# Side-chain swaps in a minibinder against an LprI domain protein

The target is the lysozyme inhibitor LprI N-terminal domain-containing protein from Rhodobacterales.

Target sequence: MRLAVPLFSALFLSVSTTQADDFGLDDVKGWLDGCVALAPAASPVTSVLELDCLKAAIEYCEVGRSKEYHQPCYSSLASSLSAEVRLIRPFLELTEETSVRTRRSYERRLERIDKSNHESCAEEALKAECELVEIGLKWLEARSLARVVEVSFQQVIDEEGAED

Starting binder: GSEDKLAKILEKLKPEIKEYLADNVPYISPEEVKEVLKILLKRYKIKISEKKLEKLEKLIENVSDYHGIDPVTAIVDFFLYISSKN

All the structures and binding outcomes here come from computation, and none has been measured.

## A binder loop and the fourth helix

The first swap is I48L, in a binder loop where the isoleucine has no steady contact with the target. Against the target, I48L makes for a much worse predicted binder. The variant has no reliable pose, and interface contacts don't explain why; perhaps the isoleucine supports the binder's own fold. The starting design remains the baseline.

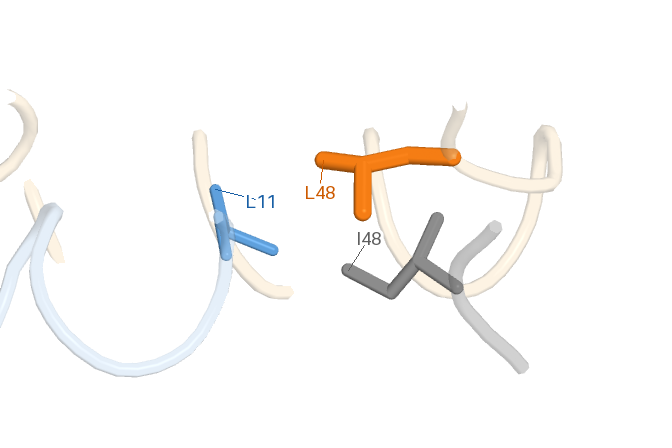
Binder swap I48L, laid onto the earlier pose, with the old side chain in gray, the new one in orange and target L11 in blue. Only one of the repeated predictions is pictured each time, with dashes for its possible hydrogen bonds; the text follows the consensus of the predictions, so the two can differ.

I75L changes a residue in the binder's fourth helix that rests against target V48. Our model suggests that it severely hinders recognition of the target, so it is dropped. No convincing complex emerges. Leucine is just as large and greasy as isoleucine, so the position of the branch probably matters here.

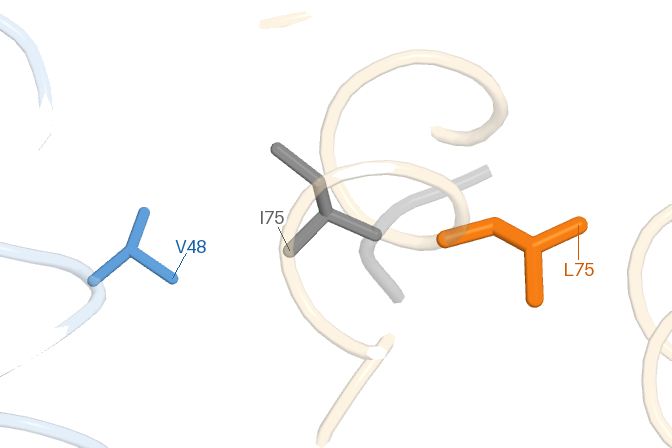
Binder swap I75L beside target V48.

## The first helix and the loop beyond it

Y20L replaces a first-helix tyrosine that lies against target S47, L140 and E141. The Y20L form is predicted to grip the target far less tightly and is set aside. Its placement becomes uncertain, plausibly because leucine cannot span the surface that the broad ring covers.

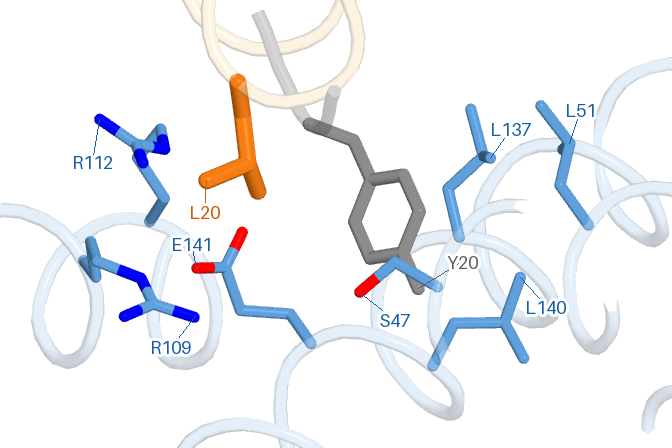
Binder swap Y20L with target S47, L140, E141 and their neighbours.

Earlier in that helix, L10F enlarges a side chain that touches target V133. The swap is a large predicted gain for binding and becomes the baseline. F10 keeps V133 and also reaches target K55, so the ring seems to fill spare room between target helices, where the hydrocarbon stem of a lysine makes a good partner. Elsewhere, binder Y20 picks up target L137 and binder L40 picks up target L49, while binder E32 slips away from target V45 and binder E16 comes close to the like-charged target E134.

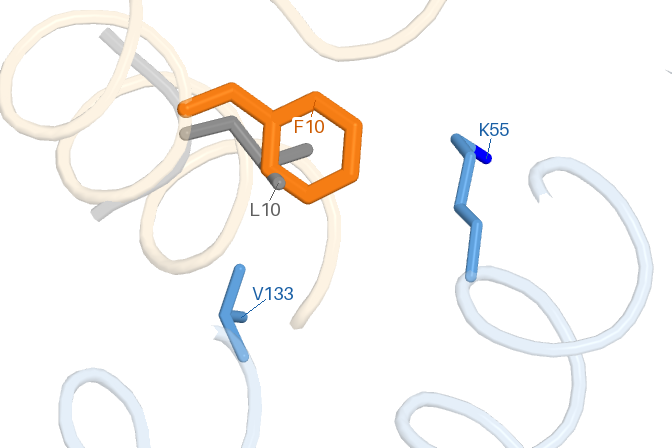
Binder swap L10F with target K55 and V133.

D23Q removes the charge from a binder aspartate that forms salt bridges with target R108 and R112 and lies against R109, though it also sits near the acidic E141. With D23Q, the binder is expected to bind much less tightly, and the aspartate stays. The variant finds no dependable pose. A neutral amide is presumably a poor substitute for a carboxylate among these arginines.

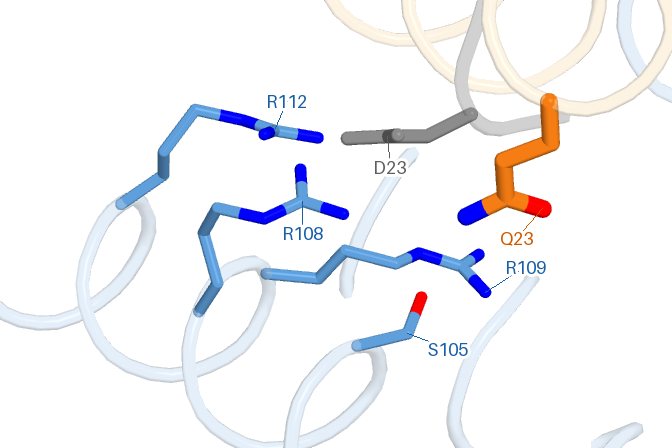
Binder swap D23Q, laid onto the earlier pose, with target R108, R109 and R112.

V25L lengthens a residue in the following loop that only grazes target P44 and V48. It makes for a far weaker binder in the prediction and is discarded. Again the complex is poorly defined. Such light contacts hardly explain this, although the loop may have no room for leucine.

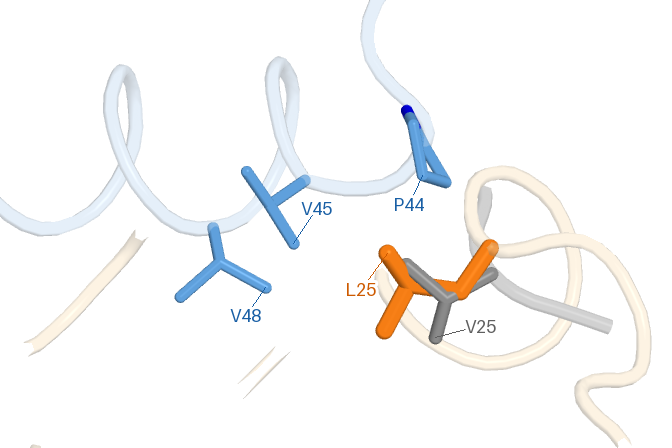
Binder swap V25L near target P44, V45 and V48.

## The faces around target D52 and E134

F79Y adds a hydroxyl to a ring in the binder's fourth helix that sits on target V48, L51, D52 and K55. Our model suggests that this strongly hinders recognition, so the baseline stands. Y79 hydrogen-bonds to D52 and still touches it, but leaves the other partners. Binder Y20 also loses target L137, and binder N24 loses its hydrogen bond to target E141. The new polar bond appears to be poor compensation for the lost packing.

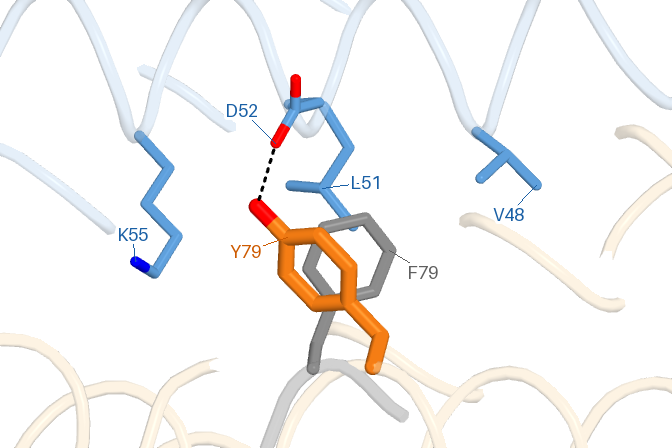
Binder swap F79Y with target V48, L51, D52 and K55.

E16Q neutralizes a first-helix glutamate that touches and hydrogen-bonds to target H118 while sitting close to target E134. The E16Q form is predicted to grip the target more tightly, and it joins L10F in the baseline. Q16 merely brushes target S120, E134 and L137, so the likely benefit is relief from repulsion between carboxylates. Binder D23 also no longer crowds target E141, though binder E19 gives up its salt bridge to target R112.

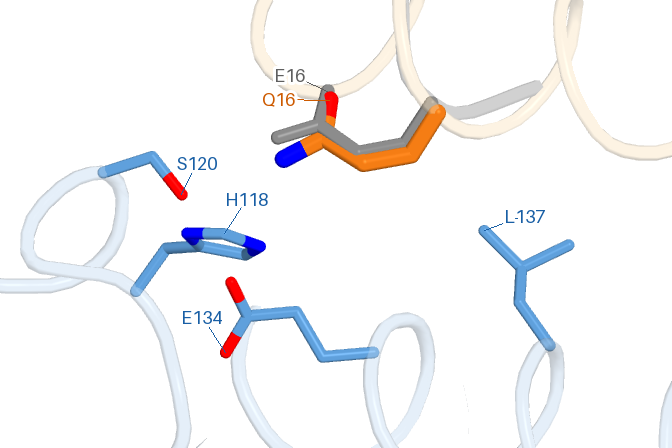
Binder swap E16Q with target H118, S120, E134 and L137.

L13F puts a ring where the binder's leucine nestles against target C130, V133 and E134. This is a large computed loss for binding, and it is not kept. F13 retains those partners and adds target S120 and L137, while binder K5 loses its links to target E62, Y74 and E129. The extra bulk may disturb how the helix sits, but the contacts alone don't settle the cause.

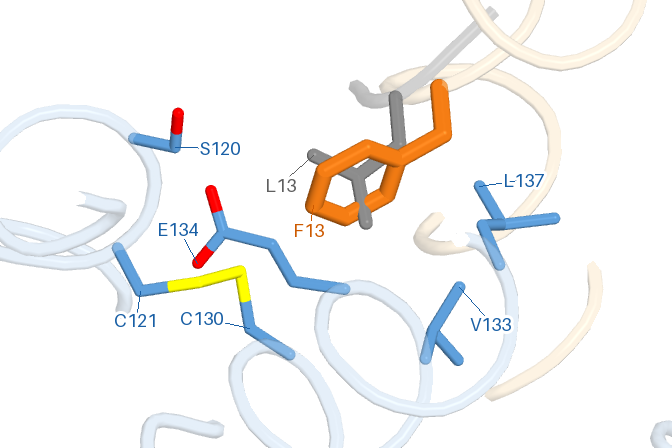
Binder swap L13F with target S120, C130, V133, E134 and L137.

F79Y comes up again, now on the baseline containing Q16, where the phenylalanine still covers target V48, L51, D52 and K55. With F79Y, the binder is again expected to bind far less tightly, and F79 stays. This time the tyrosine holds on to L51 and K55 while bonding to D52. Among other shifts, binder V36 loses target L49 and binder I82 loses target K55. Both tyrosine variants give up target V48, which suggests that accommodating the hydroxyl draws the ring off its nonpolar seat.

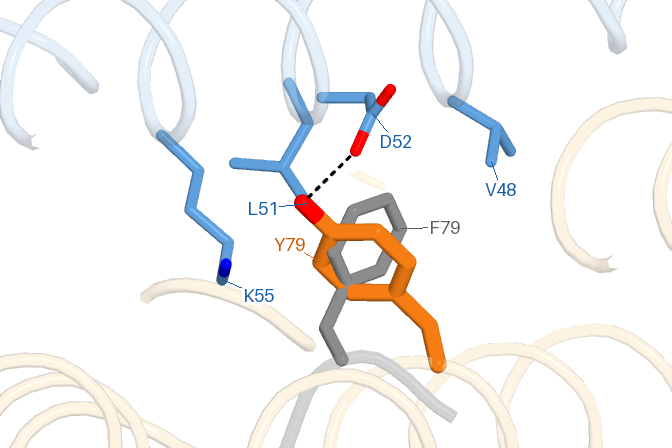
Binder swap F79Y on the Q16 baseline, with target V48, L51, D52 and K55.

## The rim and the arginine patch

E32Y changes a glutamate in the binder's second helix that just skims target P44 and V45. Against the target, it makes for a much poorer predicted binder and is left behind. Y32 settles onto both residues, but the contacts of binder V36 with target L49 and binder I82 with target K55 disappear. A bulky group at this edge may lever other parts of the interface apart.

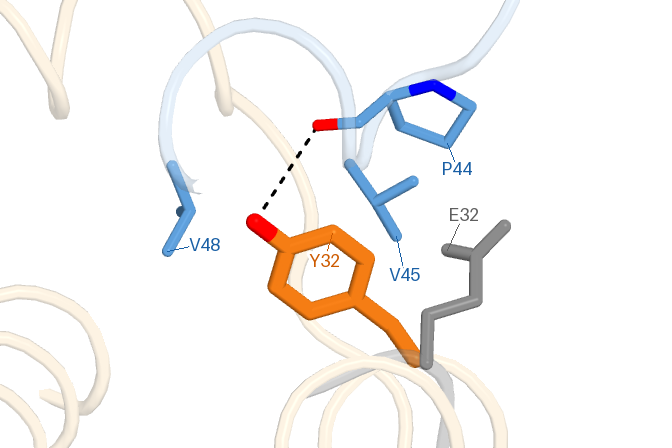
Binder swap E32Y with target P44, V45 and V48.

D23W replaces the binder aspartate that pairs with target R108 and R112 and touches R109. Our model suggests that it greatly impairs recognition, so the baseline is unchanged. The tryptophan lies against target S105 and R109 but cannot form salt bridges, and binder E19 regaining its bridge to R112 does not make up the difference. Together with D23Q, this points to a need for negative charge here.

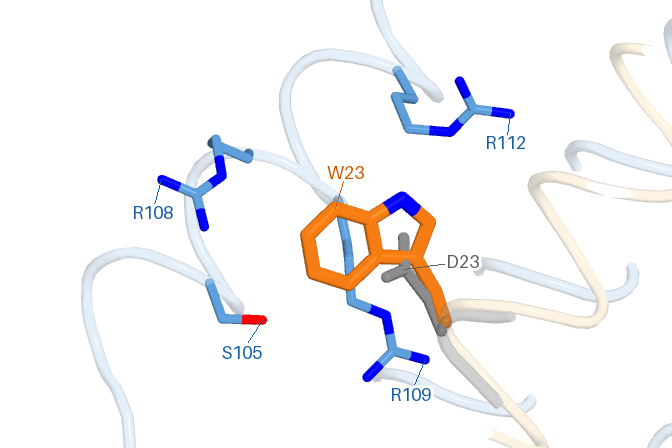
Binder swap D23W with target S105, R108, R109 and R112.

## Along the first helix and across to its neighbours

L6M alters a binder leucine resting on target I58 and E59. The L6M form is predicted to grip the target about as tightly, and the baseline keeps its leucine. Methionine reaches the same partners, though binder I9 loses touch with target E124. A flexible nonpolar chain of similar size apparently does the same job.

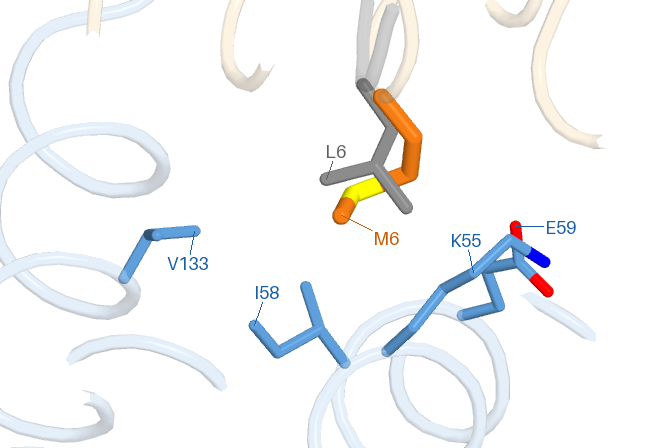
Binder swap L6M with target I58, E59 and nearby residues.

I17E introduces a charge where the binder's isoleucine meets target L137. It is a heavy predicted loss for binding and goes no further. No trustworthy pose remains, probably because a carboxylate against leucine sheds water without gaining a polar partner.

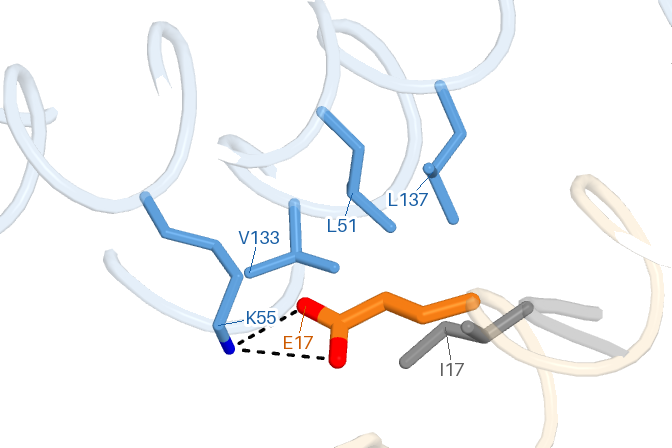
Binder swap I17E with target L137, L51, K55 and V133.

E32Q neutralizes the second-helix glutamate at the fringe of target P44 and V45. With E32Q, the binder is expected to bind about as tightly, and the swap is not adopted. Q32 makes the same glancing contacts, and binder Q16 gains a hydrogen bond to target E134. Set beside E32Y, this suggests that bulk matters more than charge at this position.

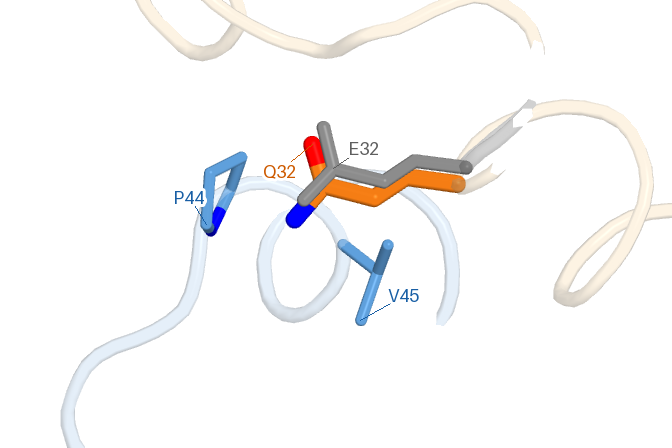
Binder swap E32Q beside target P44 and V45.

I17V trims a carbon from the binder side chain that touches target L137. It makes for a worse predicted binder, though less drastically than I17E, and isoleucine is retained. Valine still reaches L137, so the contacts offer no explanation, but it may fill the space less snugly. Both swaps fit a site that prefers a full-sized nonpolar residue.

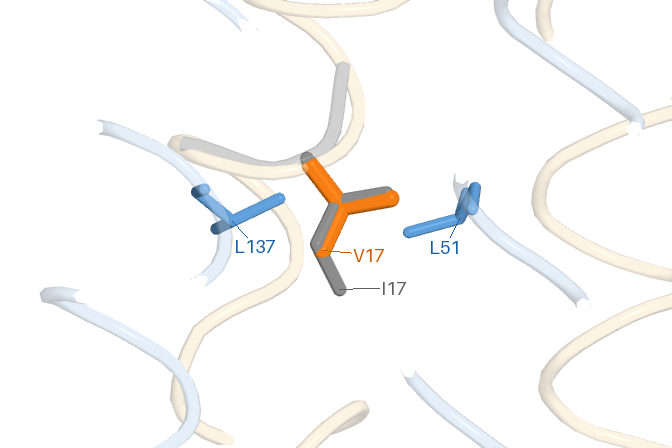
Binder swap I17V with target L51 and L137.

F79S removes the binder ring that covers target V48, L51, D52 and K55. Our model suggests that this hinders recognition, although less than tyrosine does, and the baseline holds. Serine keeps only a hydrogen bond to D52 and the pose shifts, with binder V36 leaving target V48 and binder A7 and E11 meeting the target's N-terminus. As with tyrosine, bonding to D52 seems unable to replace well-seated phenylalanine packing.

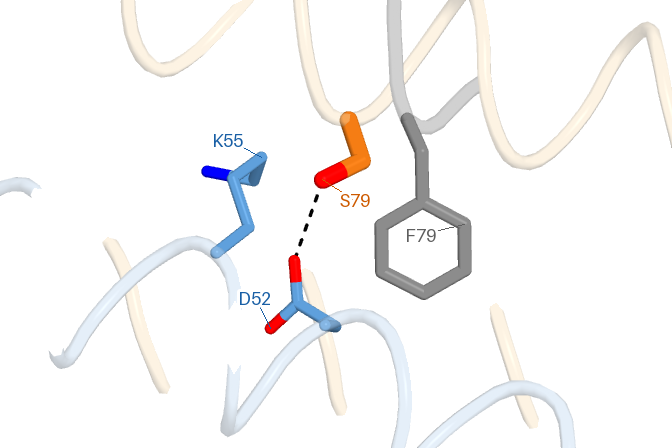
Binder swap F79S, with the old binder laid onto the new pose, beside target D52 and K55.

K5Y replaces a first-helix lysine that forms salt bridges with target E62 and E129, hydrogen-bonds to Y74 and touches L126. The K5Y form is predicted to hold the target about as tightly, so the lysine stays. Y5 lies against both glutamates and hydrogen-bonds to E62, which may offset the lost charge pairing. It also suggests that losing the K5 links is not enough to explain the L13F result.

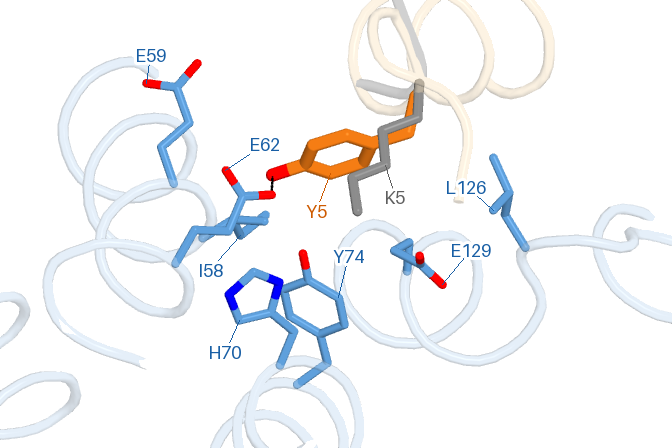
Binder swap K5Y with target E62, Y74, L126, E129 and their neighbours.

## What the target asks of a binder

The best design carries L10F and E16Q. It is predicted to bind far better than the starting binder, with a confidently modelled interface.

Final binder: GSEDKLAKIFEKLKPQIKEYLADNVPYISPEEVKEVLKILLKRYKIKISEKKLEKLEKLIENVSDYHGIDPVTAIVDFFLYISSKN

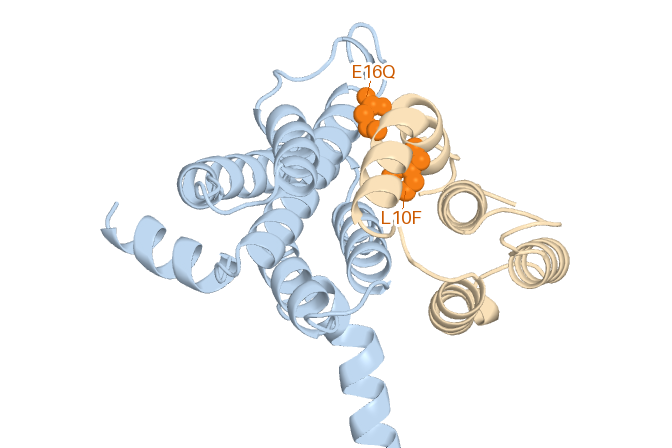
The whole final complex, with the target in pale blue, the binder in pale orange and the changed side chains F10 and Q16 as orange spheres.

The predictions favor a closely fitted nonpolar face on the binder's first helix: phenylalanine at position 10 against target K55 and V133, leucine at 13 against C130 and V133, isoleucine at 17 against L137, and tyrosine at 20 across S47, L137, L140 and E141. In the fourth helix, they favor I75 on target V48 and F79 over target V48, L51, D52 and K55. Binder V25 and I48 are also best left alone, despite their slight or absent contacts.

For charge, the models prefer aspartate at binder position 23, facing target R108 and R112, and neutral glutamine at 16, near target E134. Binder N24 hydrogen-bonds to target S47, R109, E141 and S144, and binder R43 and Y44 engage target D52, although no swap tests these residues. There is some latitude for tyrosine at binder position 5, methionine at 6 and glutamine at 32.

The predictions argue against rings at binder positions 13 and 32, a smaller or charged residue at 17, a neutral one at 23, and a hydroxyl-bearing side chain at 79. On this target, an added contact can easily cost more than it brings when it unsettles the packing around it.